The target is the spike base protein of the RCAP_Rcc01079 family from Novosphingobium, possibly a single domain of it.

Target sequence: MSDPFETQSDAAFAPSRAPYAIVPNDTEQLALVPKGIYVGTGGDIVLRGIDGTTDVIYRNLPDASFVAVRALYVRATGTTAADLVGEA

Starting minibinder: ESEIERELRYYREYGGYLELFFALFRYLYEGKISEEEVKRLVRELPPERIEDFKELARAMVELFREMAKESKSPRTKRIFEAFRRLERVLREL

Predicted starting complex, target first:
Amino acid sequence: MSDPFETQSDAAFAPSRAPYAIVPNDTEQLALVPKGIYVGTGGDIVLRGIDGTTDVIYRNLPDASFVAVRALYVRATGTTAADLVGEA
Amino acid sequence: ESEIERELRYYREYGGYLELFFALFRYLYEGKISEEEVKRLVRELPPERIEDFKELARAMVELFREMAKESKSPRTKRIFEAFRRLERVLREL
Repeated sequence: MSDPFETQSDAAFAPSRAPYAIVPNDTEQLALVPKGIYVGTGGDIVLRGIDGTTDVIYRNLPDASFVAVRALYVRATGTTAADLVGEA
Repeated sequence: ESEIERELRYYREYGGYLELFFALFRYLYEGKISEEEVKRLVRELPPERIEDFKELARAMVELFREMAKESKSPRTKRIFEAFRRLERVLREL
């Protein structure tokens, strides 16, 4: 019983316990799949969800906003938002 | 009940605690709700969720403390101060 995601499924309704700074990267997956992304400085985010086959663009996100998306990648190319936190 | 209060009660009712946390943060940051309204809404949560909110606020303060050191953006510093404000408010619970 050492599945690290077992507790995350139970914690889907709980606040994040392991937030981390996201460094957008075109080729590397996020270190952890977050429950969502906090957006400190608004703009666009190019990301791919855990079940996505293509990248999608969240445009015109406000400063200090939260996007409830379980992302596998946050791309450097095309992402203009900053101060991104993965809420795992 | 205002639209903001209805939205916040909705998140609480459906167990959207991350959405609730960040909505409270943003509305406080924008001056659309007061510190007392934040305390009133959070006080109604189960005790374990109140502690989760306190822990998340502390974690966000520490993350933005580091991010604000590396950023010259006034927005990053303002967000850091906003999380510090929220963390202080939650400590009073």

All structures and effects described here were predicted by computer, and binding was never measured.

The first design combined the binder mutations Y17G, A23G and R49E, and predicted affinity stayed about level. The binder's loop residue Tyr17 had rested against target Pro15, whereas glycine formed a backbone hydrogen bond with target Phe13. Position 49, in helix 4, lost its contact with target Ala14, and position 23 had no steady contact either way. The starting sequence remained the baseline.

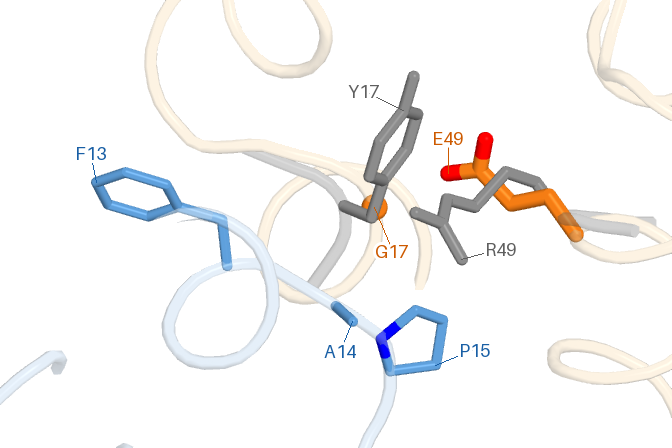
Y17G and R49E near target Phe13, Ala14 and Pro15, with old side chains in gray, new ones in orange and target residues in blue. In every panel, a dashed line is a polar contact in that particular model; the description keeps to bonds found in a majority of the models.

Y17G alone was expected neither to help nor to hurt. The glycine only grazed target Phe13, but neighboring binder Leu18 gained a backbone hydrogen bond to it. The tyrosine ring seemed dispensable, although the mutation was not kept.

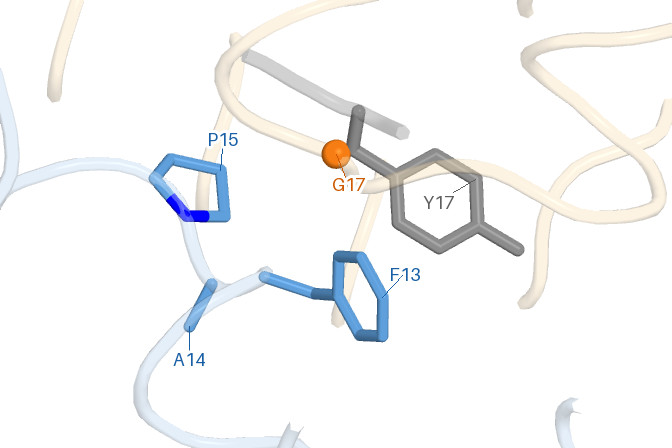
Y17G beside target Phe13, Ala14 and Pro15.

With R26H, L56F and R75E, predicted affinity fell sharply. The binder could not be placed reliably, so the new contacts were unknown. Binder Arg26 had barely reached the target, Leu56 had touched target Ser16, and Arg75 in helix 5 had formed a salt bridge with target Asp63. Glutamate might have repelled that aspartate, but its effect was not isolated.

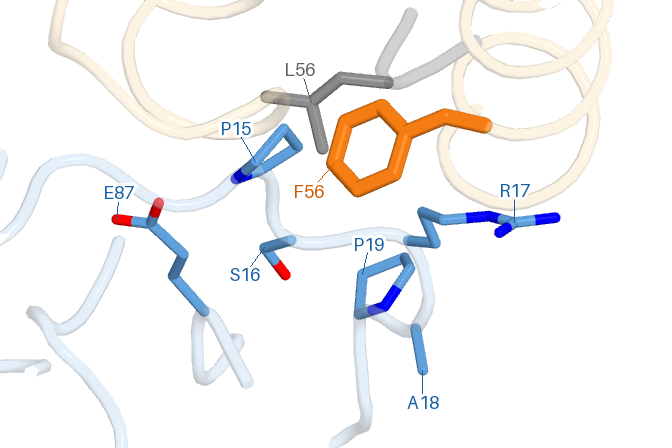
L56F with target residues Pro15 to Pro19 and Glu87.

M60Y, in helix 4, was expected to reduce affinity greatly. Tyrosine preserved the methionine's contacts with target Pro19, Tyr38 and Val85 and added a hydrogen bond to target Glu87. However, binder Tyr17 lost target Pro15, and binder Leu18 lost target Ser16 and Lys35. The rigid ring probably fitted less well than flexible methionine, disturbing the packing nearby.

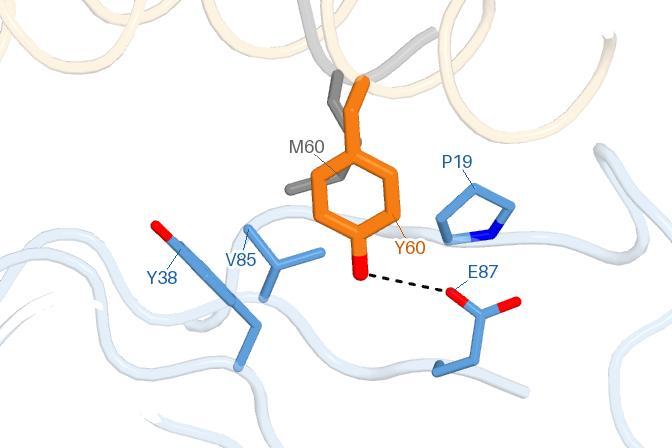
M60Y among target Pro19, Tyr38, Val85 and Glu87.

The pair L56I and F64L, also in helix 4, was expected to hurt. Position 56 shifted from target Ser16 to Pro15. Binder Phe64 had lain against target Tyr38, Asp83 and Val85, but the smaller leucine held none of them steadily. That lost packing was a plausible cause, though the isoleucine may have contributed.

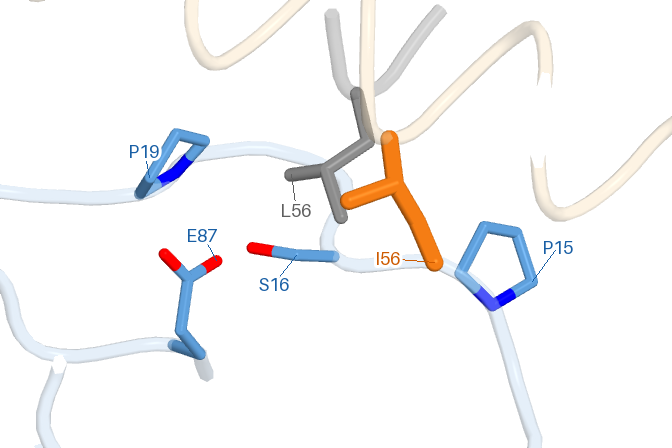
L56I near target Pro15, Ser16, Pro19 and Glu87.

L63I left predicted affinity essentially unchanged. Isoleucine covered target Pro19, Tyr20 and Val85 just as leucine had, suggesting that this hydrophobic patch accepted either shape. The salt bridges from binder Asp52 and Glu55 to target Arg17 disappeared without apparent net cost. The baseline retained leucine.

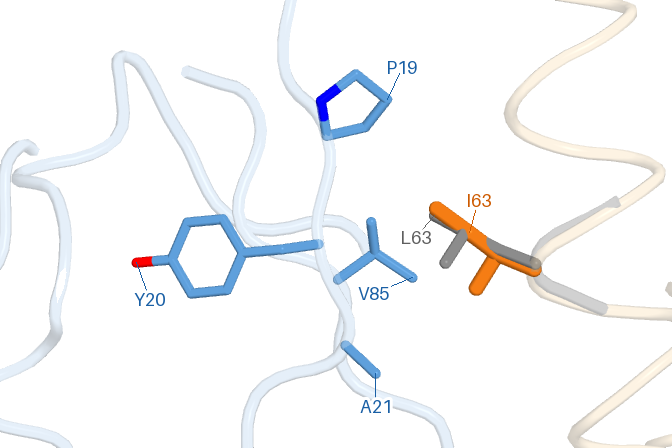
L63I against target Pro19, Tyr20, Ala21 and Val85.

Predicted affinity fell with Y17L, F22I and D52W. Binder Leu17 still met target Pro15. In helix 2, isoleucine kept Phe22's contacts with target Tyr38 and Phe66 but no longer reached Glu87. Tryptophan at 52 gave up the salt bridge to target Arg17 and lay against Ala14 and Pro15. A smaller side chain at 22 or excess bulk at 52 could have been responsible.

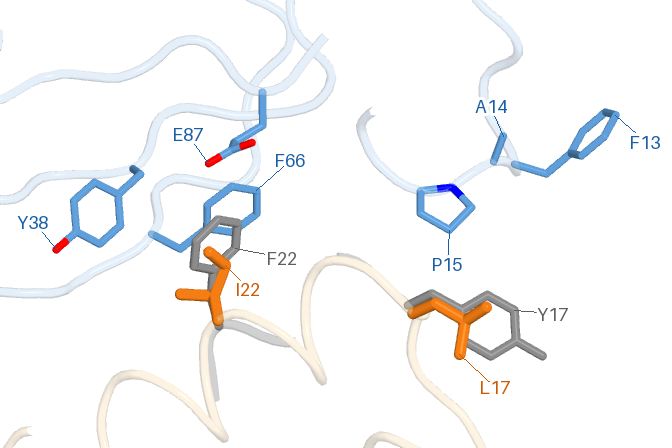
F22I and Y17L with target Phe13, Pro15, Tyr38, Phe66 and Glu87.

Together, L56F, A59V and L63F were expected to hurt badly. Binder Phe56 added contacts with target Pro15 and Glu87, Val59 stayed on target Pro19, and Phe63 extended to target Ala21. Meanwhile, binder Met60 lost target Tyr38 and Val85. Enlarging these neighbors on helix 4 may have crowded the methionine out of its place.

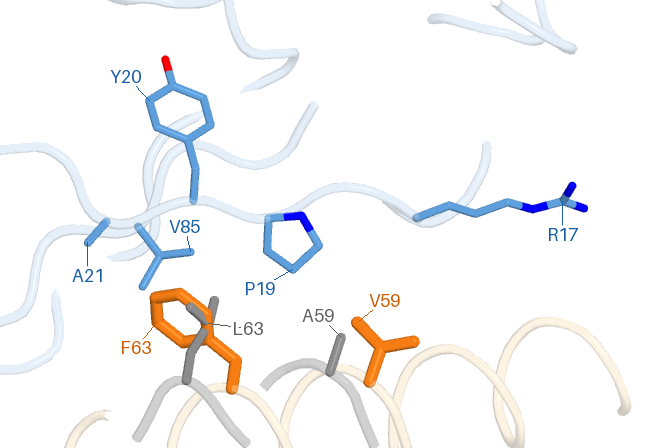
L63F and A59V near target Arg17, Pro19, Tyr20, Ala21 and Val85.

I33L and P46A were expected to enhance affinity, and this design became the baseline. Both positions lay in binder loops, with no steady target contact before or after. Binder Arg49 gained contact with target Pro15, while the salt bridges to target Arg17 vanished. These contacts did not readily explain the gain, which may have arisen within the binder's own fold.

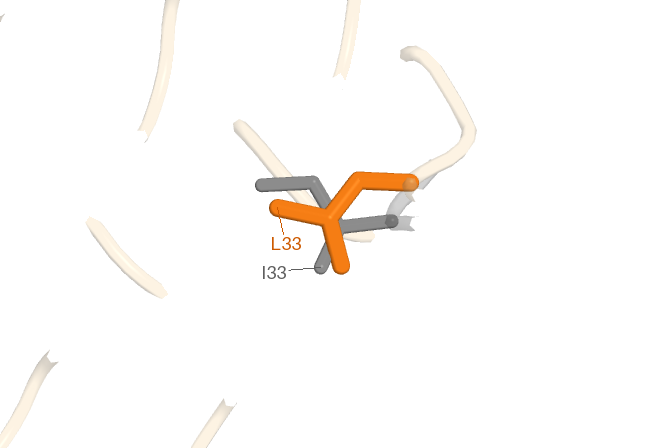
I33L, with no target residue close enough to be drawn.

When E19G, A59V and R75Y were introduced, predicted affinity fell steeply. Glycine at 19 almost lost touch with target Phe66, and it may also have loosened helix 2. Valine at 59 still met target Pro19. Tyrosine at 75 only brushed target Thr41 and Asp63, forfeiting arginine's salt bridge. Any of these could have contributed, and none was kept.

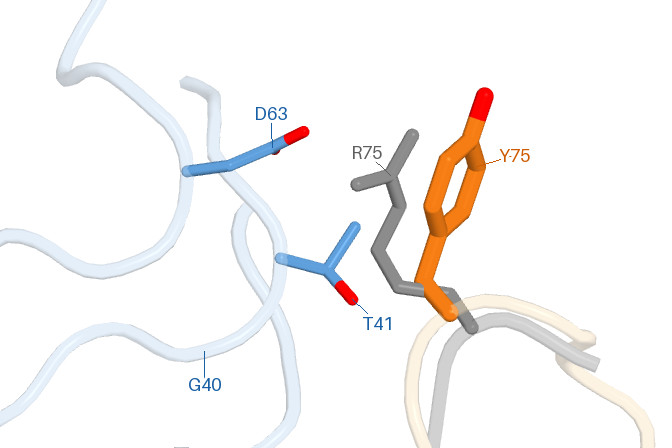
R75Y near target Gly40, Thr41 and Asp63.

With I79N, in helix 5, predicted affinity rose. Isoleucine had simply nestled against target Tyr38 and Gly40. Asparagine stayed close to both while hydrogen bonding to Tyr38 and the Gly40 backbone. Its amide apparently satisfied polar groups that a hydrocarbon could only cover. Asn79 joined the baseline.

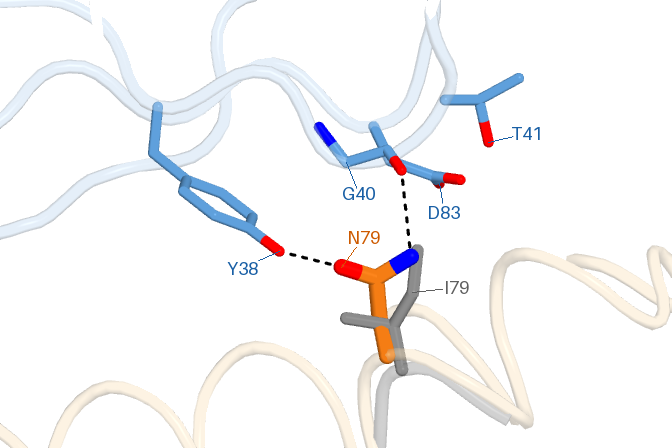
I79N among target Tyr38, Gly40, Thr41 and Asp83.

R49E by itself made no appreciable difference to predicted affinity and was set aside. The arginine had only skimmed target Phe13, Ala14 and Pro15, and glutamate made no steady contact. Charge seemed to matter little at this edge of the interface.

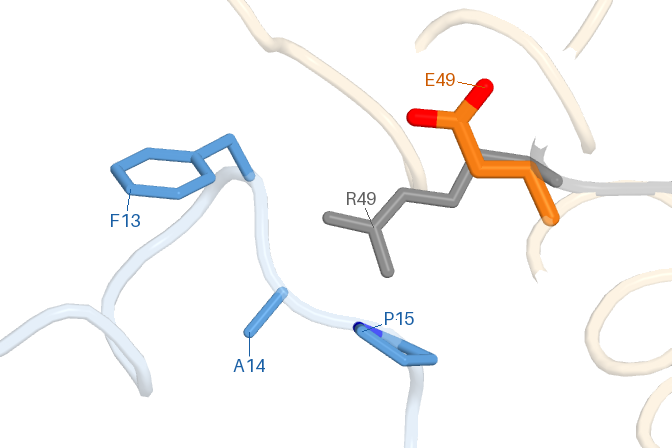
R49E beside target Phe13, Ala14 and Pro15.

Predicted affinity also held steady with F25Y and N79K. The new hydroxyl at 25, in helix 2, hydrogen bonded to target Tyr38. Lysine at 79 relinquished that same partner, kept the bond to the target's Gly40 backbone and formed a salt bridge with target Asp63. Binder Leu18 and Phe53 lost target Pro15, perhaps offsetting the new bonds. The baseline stood.

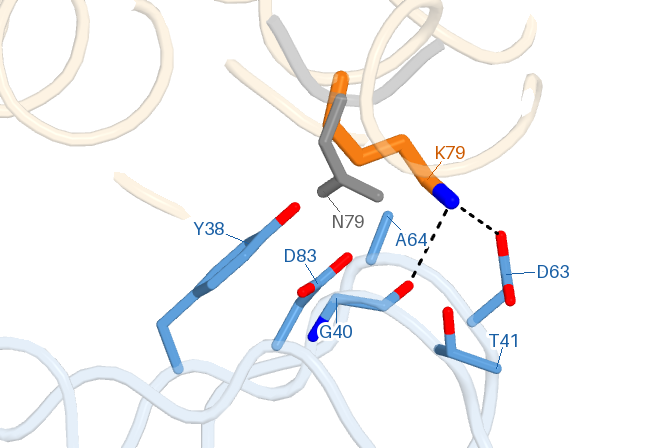
N79K near target Tyr38, Gly40, Thr41 and Asp63.

R26I with F83L was expected to reduce affinity. Isoleucine in helix 2 settled against target Ala64 and Ser65, which arginine had hardly touched. In helix 5, however, leucine lost the contact between binder Phe83 and target Tyr38. Removing that aromatic partner may have outweighed the new packing.

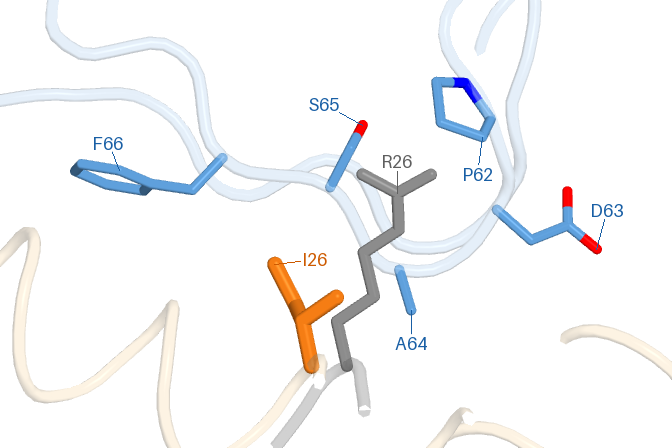
R26I along target residues Pro62 to Phe66.

E19K was expected to have little effect and was not adopted. Like glutamate, lysine lay against target Phe66, and it also reached target Ala68. The contact probably relied on the side chain's carbon stem rather than its charge.

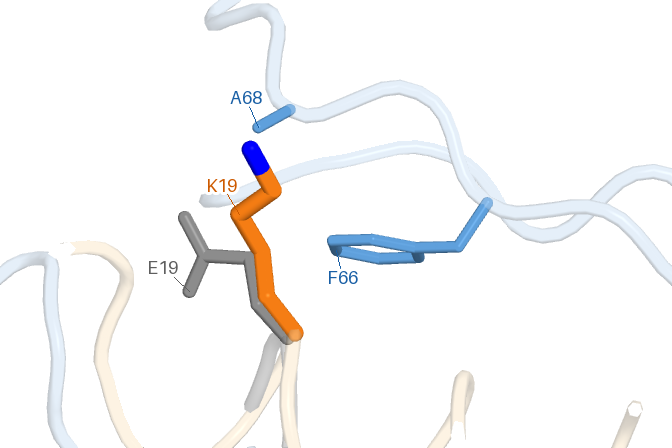
E19K beside target Phe66 and Ala68.

The combination of Y17G, R49E and A59Y was expected to help, and it became the baseline. Binder Gly17 formed a backbone hydrogen bond with target Phe13, and Glu49 settled against target Pro15. Alanine at 59 had touched only target Pro19, whereas tyrosine also spanned target Arg17. The first two mutations had been neutral in earlier designs, which pointed toward the tyrosine, but it was never tested alone.

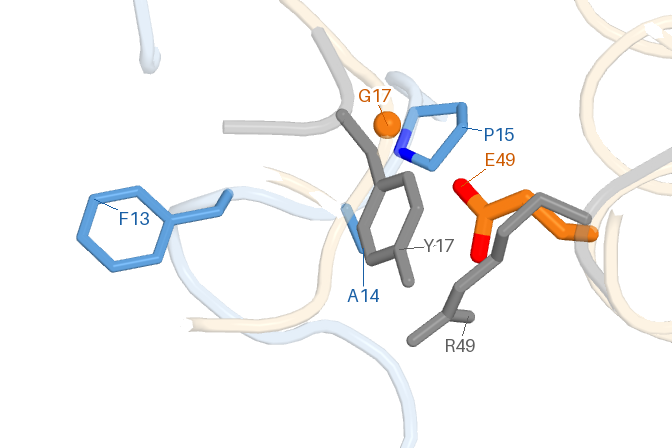
Y17G and R49E next to target Phe13, Ala14 and Pro15.

Y29R and Y59I brought a large fall in predicted affinity. Arginine at 29, in helix 2, retained tyrosine's contact with target Ala64. Isoleucine at 59 kept target Pro19 but lost Arg17. Like valine, it branches close to the backbone and may have suited this helical position poorly, although the new charge at 29 could also have hurt.

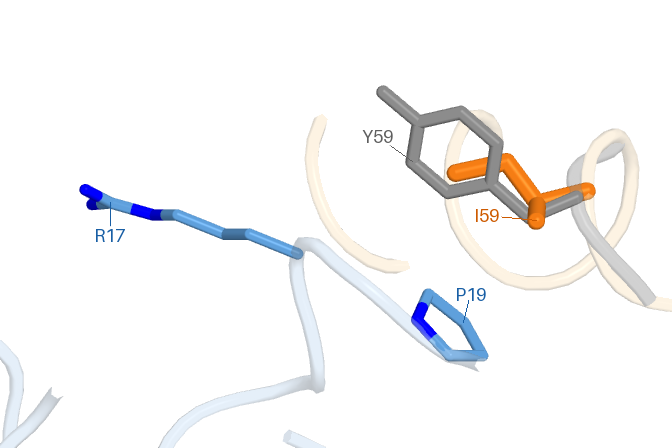
Y59I near target Arg17 and Pro19.

The best design overall carried Y17G, I33L, P46A, R49E, A59Y and I79N. Its interface was confidently modelled, and its predicted affinity was far above that of the starting binder.

Final sequence: ESEIERELRYYREYGGGLELFFALFRYLYEGKLSEEEVKRLVRELAPEEIEDFKELARYMVELFREMAKESKSPRTKRNFEAFRRLERVLREL

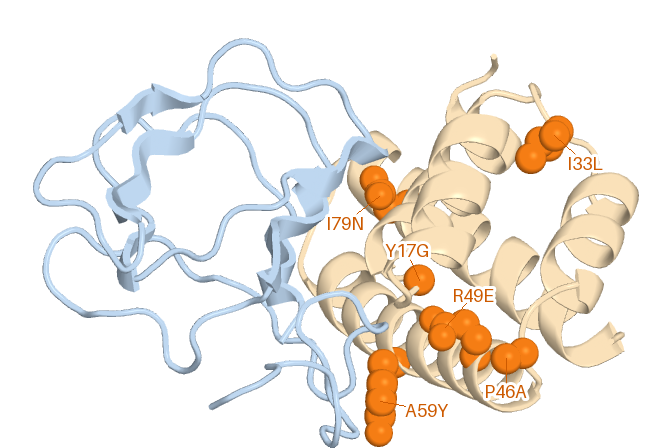
The final complex, with the target in pale blue, the binder in pale orange and side chains that differ from the start as orange spheres.

The predictions favored a hydrophobic binder face with well-placed polar partners. Binder Phe22, Phe25, Met60, Phe64 and Phe83 surrounded target Tyr38, while Leu18, Phe53 and Leu56 covered target Pro15. Flexible methionine was preferred to tyrosine at 60, and leucine or isoleucine served at 63. Asparagine at 79 gave the clearest individual gain, bonding to target Tyr38 and Gly40, and binder Arg75 and Thr76 engaged target Asp63 and Asp83, respectively. Tyrosine at 59 and glycine at 17 were favored in company with Glu49, as were the loop residues Leu33 and Ala46 as a pair. Either charge was tolerated at binder positions 19 and 49, and salt bridges to target Arg17 appeared optional.

On the evidence of combined mutations only, the predictions argued against shrinking the phenylalanines at 22, 64 or 83, placing phenylalanine at 56 or 63, using valine or isoleucine at 59, or replacing Arg75.